Designing a nanobody against a Nostocales Fe2OG dioxygenase

A tyrosine in a surface loop offers a binder a broad aromatic ring to rest against, with a proline and a threonine nearby. It belongs to our target, an Fe2OG dioxygenase domain-containing protein from Nostocales, and the site around it is made almost entirely of loops.

The target sequence, which may be one domain of the protein: MSLMTTNGYICSDLQSLHDWCNNQSLTQQMLSSNYVSSRTHKWFGYEVILKPNPIIKKGHWDEKVNRLGNLILPGWDCALLCHYYPGGYMTQHRDHSVFEPQLVLVNIGCATLCIDNQEHHLEDGQVISFNSAIPHELLPVKSHRWSLTFRKIKPQYLRF

The starting nanobody: EVQLVESGGGLVQAGGSLRLSCAASGFGNSIYYMTWYRQAPGKEREWVAAISLSLTAVYADSVKGRFTISRDNSKNTVYLQMNSLKPEDTAVYYCNVVEKLSYDDDEQYWGQGTQVTVSS

Predicted complex (target, then binder):
């Protein structure tokens, strides 16, 4: 039984997707005075601010993101573009319960995603799905890597 | 109150070895990743190796097979054993630690750096 499903690959538009990623203005996640950020990010559709409690607000709108989301996760609410610099990682976690747990992710570049301690090597342009309520971790990337993650927000958080 | 103290740098001939240490103190939470970076004159800082709290190590391709990262959790100290050193390994080596605060809220800290010079 597989913890991760490959739903497809971005083939003919892959270079265009790389170019698009490189042109995005992302919010840096700086933790010290030196270059240290493990990643930078940008929200599309809704933006979710998780701390101290979930707040849902308007994120950016982009036609490429909208078309892709409607194709790979119809009914998507938010998409998060993350840029990982070499050595960047994400420690083991479960996604917040504000989200429906099944997500769809487009991987741009190469990375290793661990889900329930099983390593999954992600290829450039690979489109995957997994249950984000299961503990998962992104190992330090060896080169620049982006992820564009599409999620649905549980209906009780979208009231008002 | 947080301190990172690197040591073990120096001058060495090509083919030689050095062992770097970085002792971390003053942290209130678990240190999830301990990482070595380096910066050569006129170049951007680059990642060398990282080791997790569970002792899983990851290396940049340029050092794999020559460098070994290790960690002593009882002392909050990370080590970098550098073998088969080359002139292109000449750089200031920086210790970096990540303190996991809660959820997705991480804090990074940097040491002052230790110079490694490899002569041909």
């Amino acid at each position: 039984m597989s913890l991760m499903t490959t739903n497809g690959y971005i083939c003919s538009d892959l270079q265009s997707l790389h170019d698009w990623c490189n042109n995005q203005s992302l919010t840096q996640q700086m933790l010290s005075s030196n270059y240290v950020s493990s990643r930078t990010h940008k929200w599309f559709g809704y933006e979710v601010i998780l701390k101290p409690n979930p707040i849902i607000k308007k994120g950016h709108w982009d036609e490429k993101v909208n078309r892709l989301g409607n194709l790979i996760l119809p009914g998507w609410d938010c998409a998060l573009l993350c840029h990982y610099y070499p050595g960047g990682y994400m420690t083991q976690h479960r996604d917040h319960s504000v989200f429906e747990p099944q997500l769809v992710l487009v991987n741009i570049g190469c990375a290793t995603l661990c889900i329930d301690n099983q390593e999954h090597h992600l290829e450039d342009g690979q489109v995957i799905s997994f249950n984000s309520a299961i503990p998962h971790e992104l190992l330090p990337v060896k080169s620049h890597r982006w992820s564009l993650t599409f999620r649905k927000i549980k209906p009780q958080y979208l009231r008002f | 109150e947080v301190q990172l103290v690197e040591s073990g740098g120096g001058l060495v001939q090509a083919g030689g070895s050095l062992r770097l240490s970085c002792a971390a103190s003053g942290f209130g939470n678990s240190i999830y990743y301990m990482t070595w970076y380096r910066q050569a004159p006129g170049k951007e800082r680059e990642w060398v190796a990282a080791i997790s709290l569970s002792l899983t190590a990851v290396y940049a391709d340029s050092v794999k097979g020559r460098f070994t990262i290790s960690r002593d959790n009882s002392k909050n100290t990370v080590y970098l054993q550098m073998n088969s050193l080359k002139p292109e390994d000449t750089a200031v080596y920086y210790c970096n630690v990540v303190e996991k605060l809660s959820y997705d809220d991480d804090e990074q800290y940097w040491g002052q750096g230790t110079q490694v010079t490899v002569s041909s």

Residues are numbered sequentially along each chain, without an antibody numbering scheme. Every structure and every effect on binding here comes from a computer prediction, and none is measured. Each mutant is made from, and compared with, the best design so far, called the parent sequence.

What does Q to E at position 108 do? This glutamine, in the binder's CDR3 loop, lies against target V36 and hydrogen bonds to its backbone.

Result: The substitution is predicted to strengthen binding greatly, and the mutant becomes the parent sequence. E108 still touches target V36 and now hydrogen bonds to both the backbone and side chain of target S37. A carboxylate has two accepting oxygens, which probably suits a serine offering both an NH and a hydroxyl.

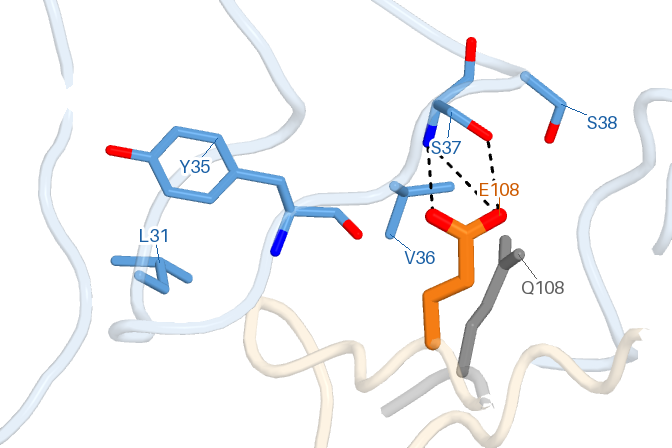
Q to E at position 108, with the old side chain in gray, the new one in orange and target residues, including V36 and S37, in blue. Dashes in these pictures mark polar contacts in a single prediction; the description keeps to bonds found in a majority of the models.

What about Y to N at position 59 together with Y to D at position 103? Binder Y59, in CDR2, grazes target K142, while Y103, in CDR3, rests on target H93 and R94.

Result: The pair is predicted to be beneficial, and both are carried forward. N59 remains marginal, and D103 makes a backbone hydrogen bond with target N34. Elsewhere, binder D61 gains a salt bridge to target K142, and binder D106 settles against target T91. Neither substitution can be credited alone.

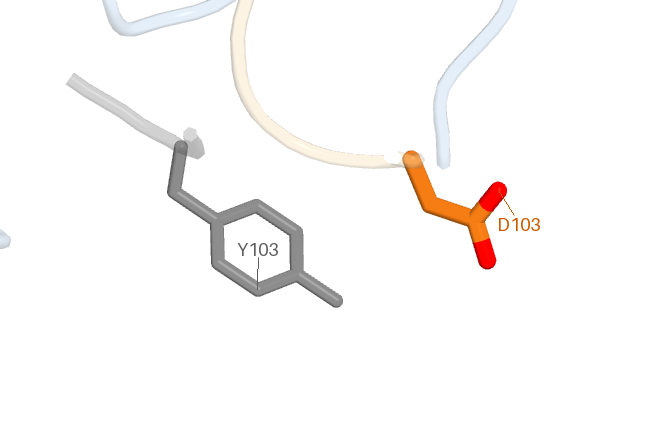
Y to D at position 103, with the old binder laid onto the new pose.

How does CDR1 respond to Y to H at position 32 plus Y to F at position 33? In the current parent sequence, Y32 touches target T91 and hydrogen bonds to target E137, while Y33 lies against target Y89 and P140.

Result: This mutant is predicted to weaken binding sharply and is dropped. H32 keeps the contact with target T91 but loses the hydrogen bond, and F33 touches target Y89, L139 and P140. Removing both hydroxyls near target E137 may be the cost, though the two effects cannot be separated.

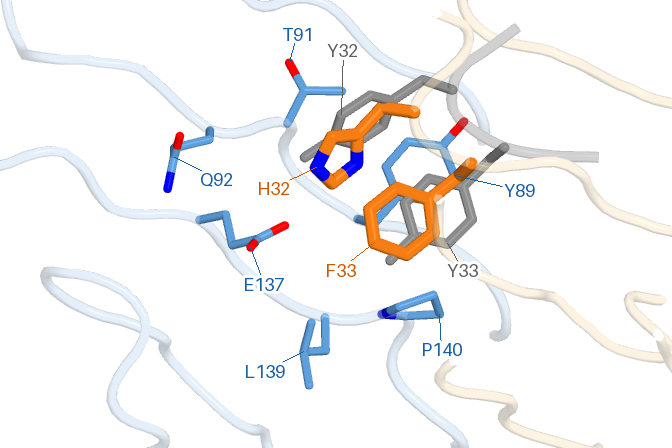
Y to H at position 32 and Y to F at position 33, with target Y89, T91, E137 and P140.

What follows from D to V at position 106? This CDR3 aspartate touches target N34 and T91 and hydrogen bonds to both.

Result: Valine is predicted to be strongly deleterious. It retains only the contact with target N34, and two other hydrogen bonds disappear, from binder Y32 to target E137 and from binder K100 to target T91. The aspartate seems to support a polar network that a hydrocarbon cannot join.

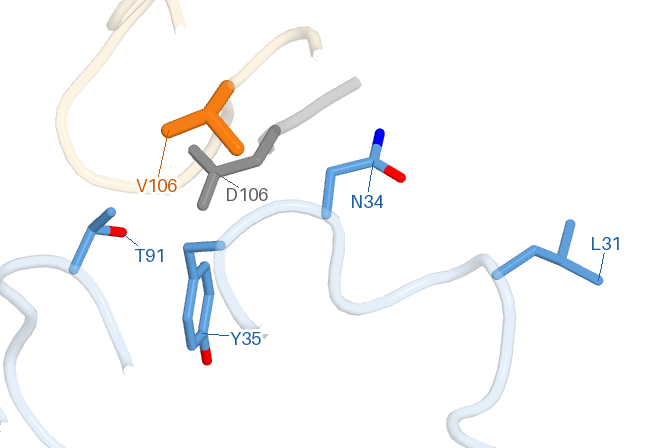
D to V at position 106, with target N34, Y35 and T91.

What happens with Y to Q at position 33, where the binder's ring meets target Y89 and P140?

Result: The change is predicted to weaken binding severely. The nanobody can no longer be placed reliably, so there are no new contacts to interpret. A flexible amide is probably a poor replacement for a flat surface against tyrosine and proline rings.

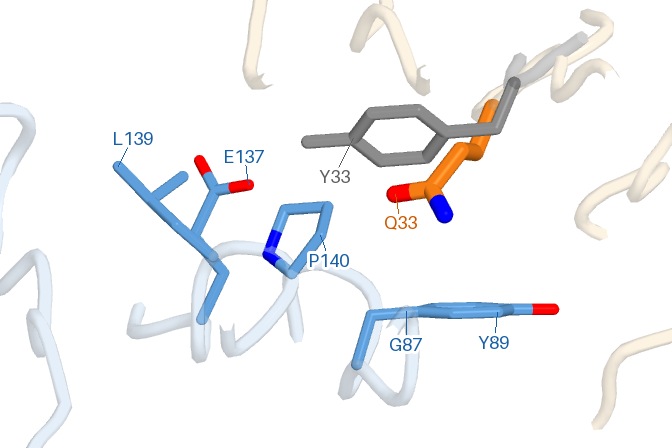
Y to Q at position 33, with target Y89, E137 and P140.

How does D to L at position 103 fare? The binder's aspartate has a backbone hydrogen bond with target N34.

Result: Leucine is predicted to be highly deleterious, even though it lies against target Q92, H93 and R94 and binder Y33 and D106 gain contacts. Those contacts do not explain the loss. One possibility is that an acid suits the neighborhood of target R94 better than a hydrophobic group.

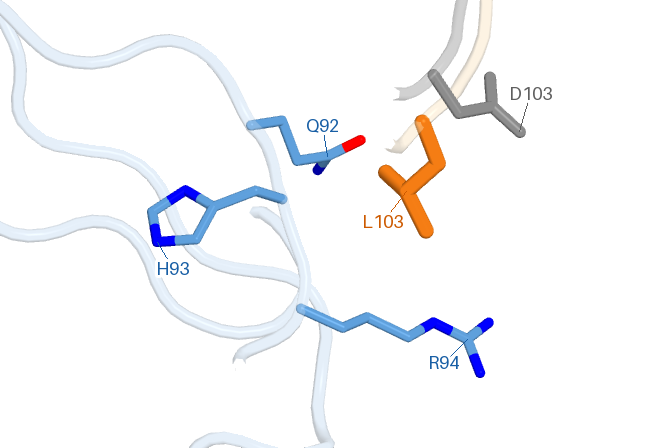
D to L at position 103, with target Q92, H93 and R94.

What about D to M at position 106, which puts a long, flexible side chain in place of the aspartate bonded to target N34 and T91?

Result: Methionine is predicted to weaken binding. It touches target T91 but makes neither hydrogen bond. Binder D61 also loses its salt bridge to target K142, and binder V98 leaves target Y89. As with valine, nonpolar contact seems not to replace the carboxylate's bonds.

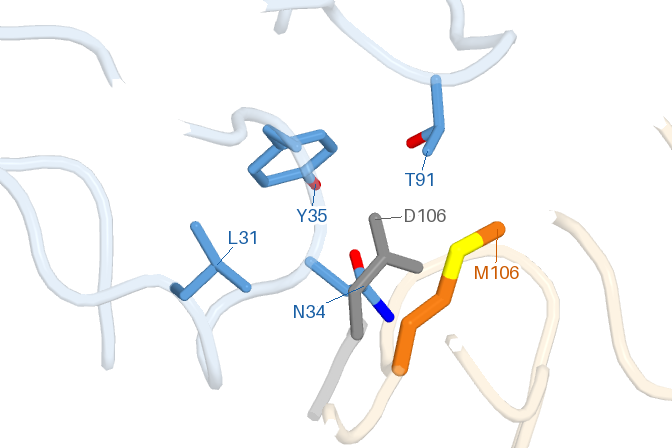
D to M at position 106, with target N34, Y35 and T91.

What does Y to V at position 33 do, swapping the ring against target Y89 and P140 for a small hydrophobic group?

Result: It is predicted to be very deleterious, and the binder's placement becomes uncertain. Since glutamine and valine both fare badly, the position probably needs the size and shape of an aromatic ring.

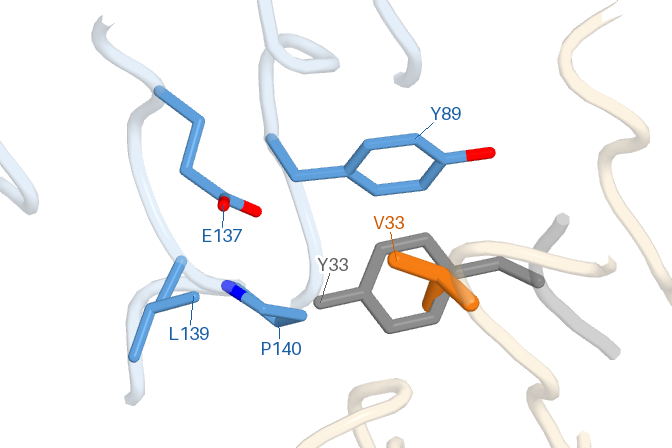
Y to V at position 33, with target Y89, L139 and P140.

What is the effect of A to K at position 50? This CDR2 alanine sets its methyl group against target P140.

Result: Lysine is predicted to weaken binding greatly, and no dependable arrangement of the complex emerges. A long, charged side chain likely has no room beside the proline.

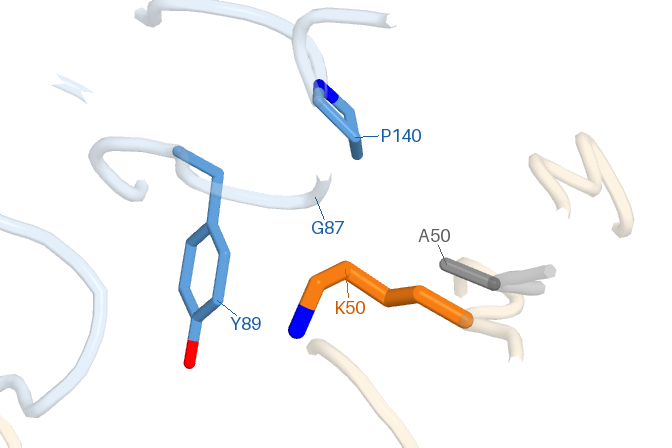
A to K at position 50, with target G87, Y89 and P140.

What happens on going back, with E to Q at position 108? In this parent sequence the glutamate touches target L31 and S37 and hydrogen bonds to the serine.

Result: The reversal is predicted to be strongly deleterious. Q108 touches target V36 with no bond to S37, and binder V98 loses contact with target Y89. Both directions of this swap point to the value of a carboxylate at the serine.

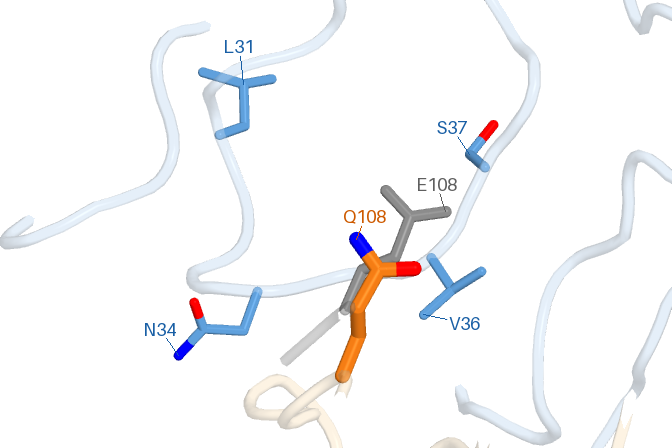
E to Q at position 108, with target L31, V36 and S37.

What about S to R at position 54, a CDR2 residue with no consistent target contact?

Result: Arginine is predicted to strengthen binding and joins the parent sequence. It only brushes target N117, too little to explain the gain.

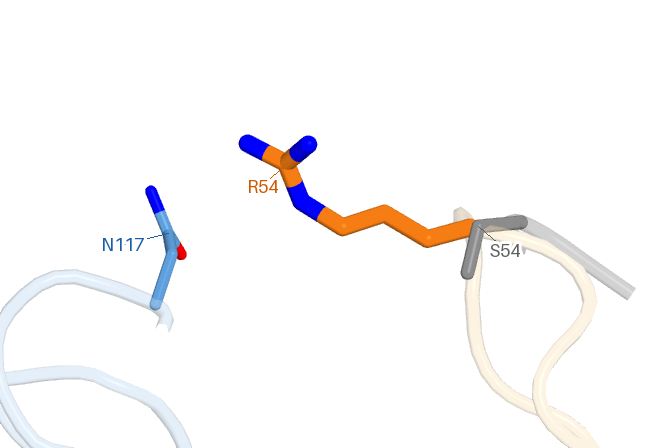
S to R at position 54, with target N117.

How does Y to W at position 32 combine with D to V at position 106? Binder Y32 touches target T91 and hydrogen bonds to target E137. Binder D106 now bonds to target T91 and, backbone to backbone, to target S33.

Result: The combination is predicted to be deleterious and is set aside. W32 keeps only the contact with target T91, and V106 skims target L31, S32, N34 and Y35. Binder D104 gains a hold on target K51, but binder K100 loses target T91. That loss also occurs with valine alone, which makes position 106 a suspect.

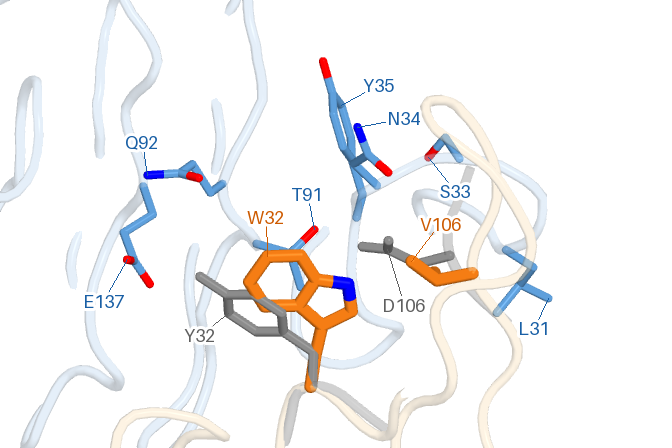
Y to W at position 32 and D to V at position 106, with target S33, T91 and E137.

What does D to V at position 106 do alone in this parent sequence, where the aspartate bonds to target S33 and T91?

Result: It is again predicted to weaken binding. V106 rests on target Y35, while binder K100 loses target T91 and binder V98 loses target Y89. The aspartate may help hold that lysine in place.

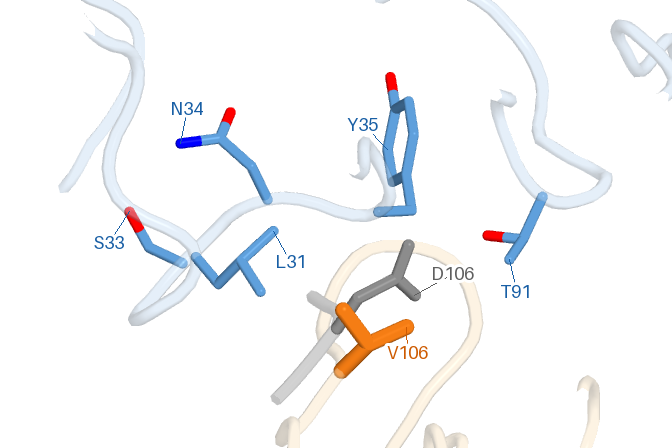
D to V at position 106, with target S33, Y35 and T91.

What if D to V at position 106 comes with E to Q at position 107? Beside the aspartate bonded to target S33 and T91, binder E107 has no lasting contact.

Result: This pair is predicted to be deleterious. V106 touches target N34, and Q107 finds no partner. Binder K100 again loses target T91, and binder E108 no longer nestles against target S37. Removing the neighboring charge does not appear to compensate for the valine.

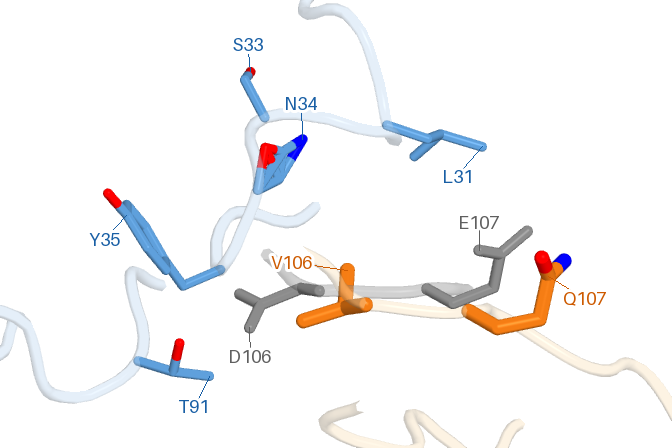
D to V at position 106 and E to Q at position 107, with target S33, N34 and T91.

And E to Q at position 107 by itself, changing only the glutamate that stays clear of the target?

Result: It is predicted to be neutral, and the parent sequence stands. Q107 just reaches target N34, so the charge here probably matters little.

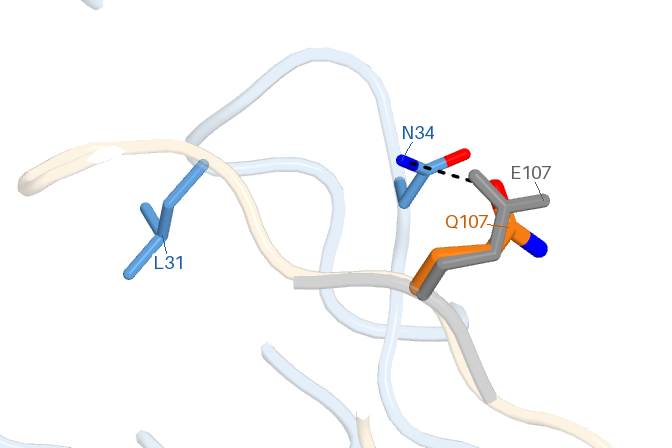
E to Q at position 107, with target L31 and N34.

What comes of D to E at position 105? This CDR3 aspartate forms a salt bridge with target K51.

Result: Binding is predicted to stay about the same, and the aspartate is retained. E105 keeps the bridge and adds contact with target S32. The flexible lysine can apparently pair with an acid of either length.

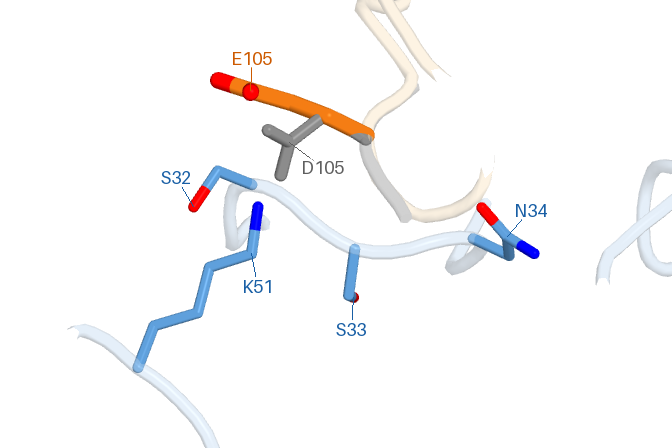
D to E at position 105, with target S32 and K51.

How about S to L at position 102, a CDR3 serine with no stable partner on the target?

Result: Leucine is predicted to weaken binding. It finds no partner either, yet packing is lost between binder V58 and target P140, binder K100 and target T91, and binder E108 and target S37. The effect may be indirect, through the shape of the loop.

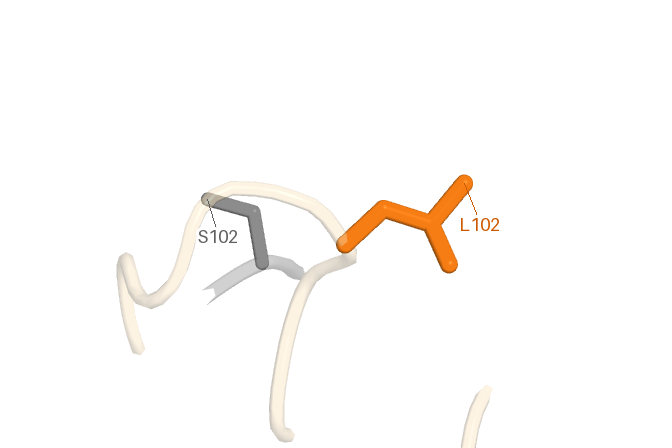
S to L at position 102 of the binder.

What does Y to W at position 32 do alongside E to Q at position 107? The tyrosine touches target T91 and bonds to target E137, while the glutamate has no regular contact.

Result: The mutant is predicted to be neutral and is not adopted. W32 lies against target T91 and Q92, and Q107 stays free. The bond from position 32 to target E137 therefore seems dispensable, at least when a larger ring is present.

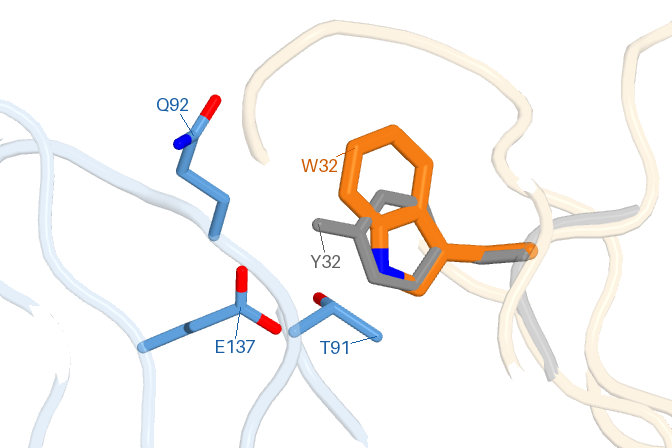
Y to W at position 32, with target T91, Q92 and E137.

The best design overall carries Q to E at position 108, Y to N at position 59, Y to D at position 103 and S to R at position 54. It is predicted to bind much more strongly than the start, and its interface is modelled with confidence.

Its sequence: EVQLVESGGGLVQAGGSLRLSCAASGFGNSIYYMTWYRQAPGKEREWVAAISLRLTAVNADSVKGRFTISRDNSKNTVYLQMNSLKPEDTAVYYCNVVEKLSDDDDEEYWGQGTQVTVSS

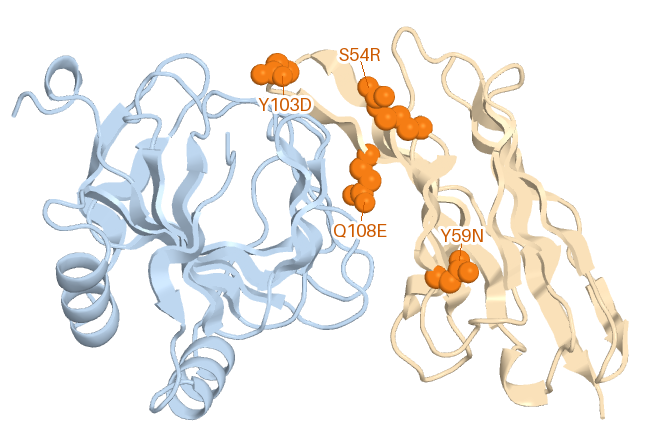
The whole final complex, with the target in pale blue, the binder in pale orange and side chains that differ from the start as orange spheres.

The predictions favor a binder that fits closely around target Y89 and P140, with an aromatic ring at position 33 and a small residue at 50, supported by binder W47, V58 and V98. In CDR3 they favor well-placed polar groups: glutamate at 108 for target S37, and aspartate at 106 with K100 for target T91. Aspartate is preferred to leucine at 103, near target H93 and R94, and either acid serves at 105, opposite target K51. Arginine at 54 is favored for unclear reasons, while 107 accepts glutamine and 32 appears to accept tryptophan.

The changes to avoid, by these predictions, are removing the ring at 33, replacing Y32 and Y33 together with histidine and phenylalanine, crowding position 50 with lysine, turning the acid at 108 into an amide, and putting hydrophobic side chains at 102, 103 or 106.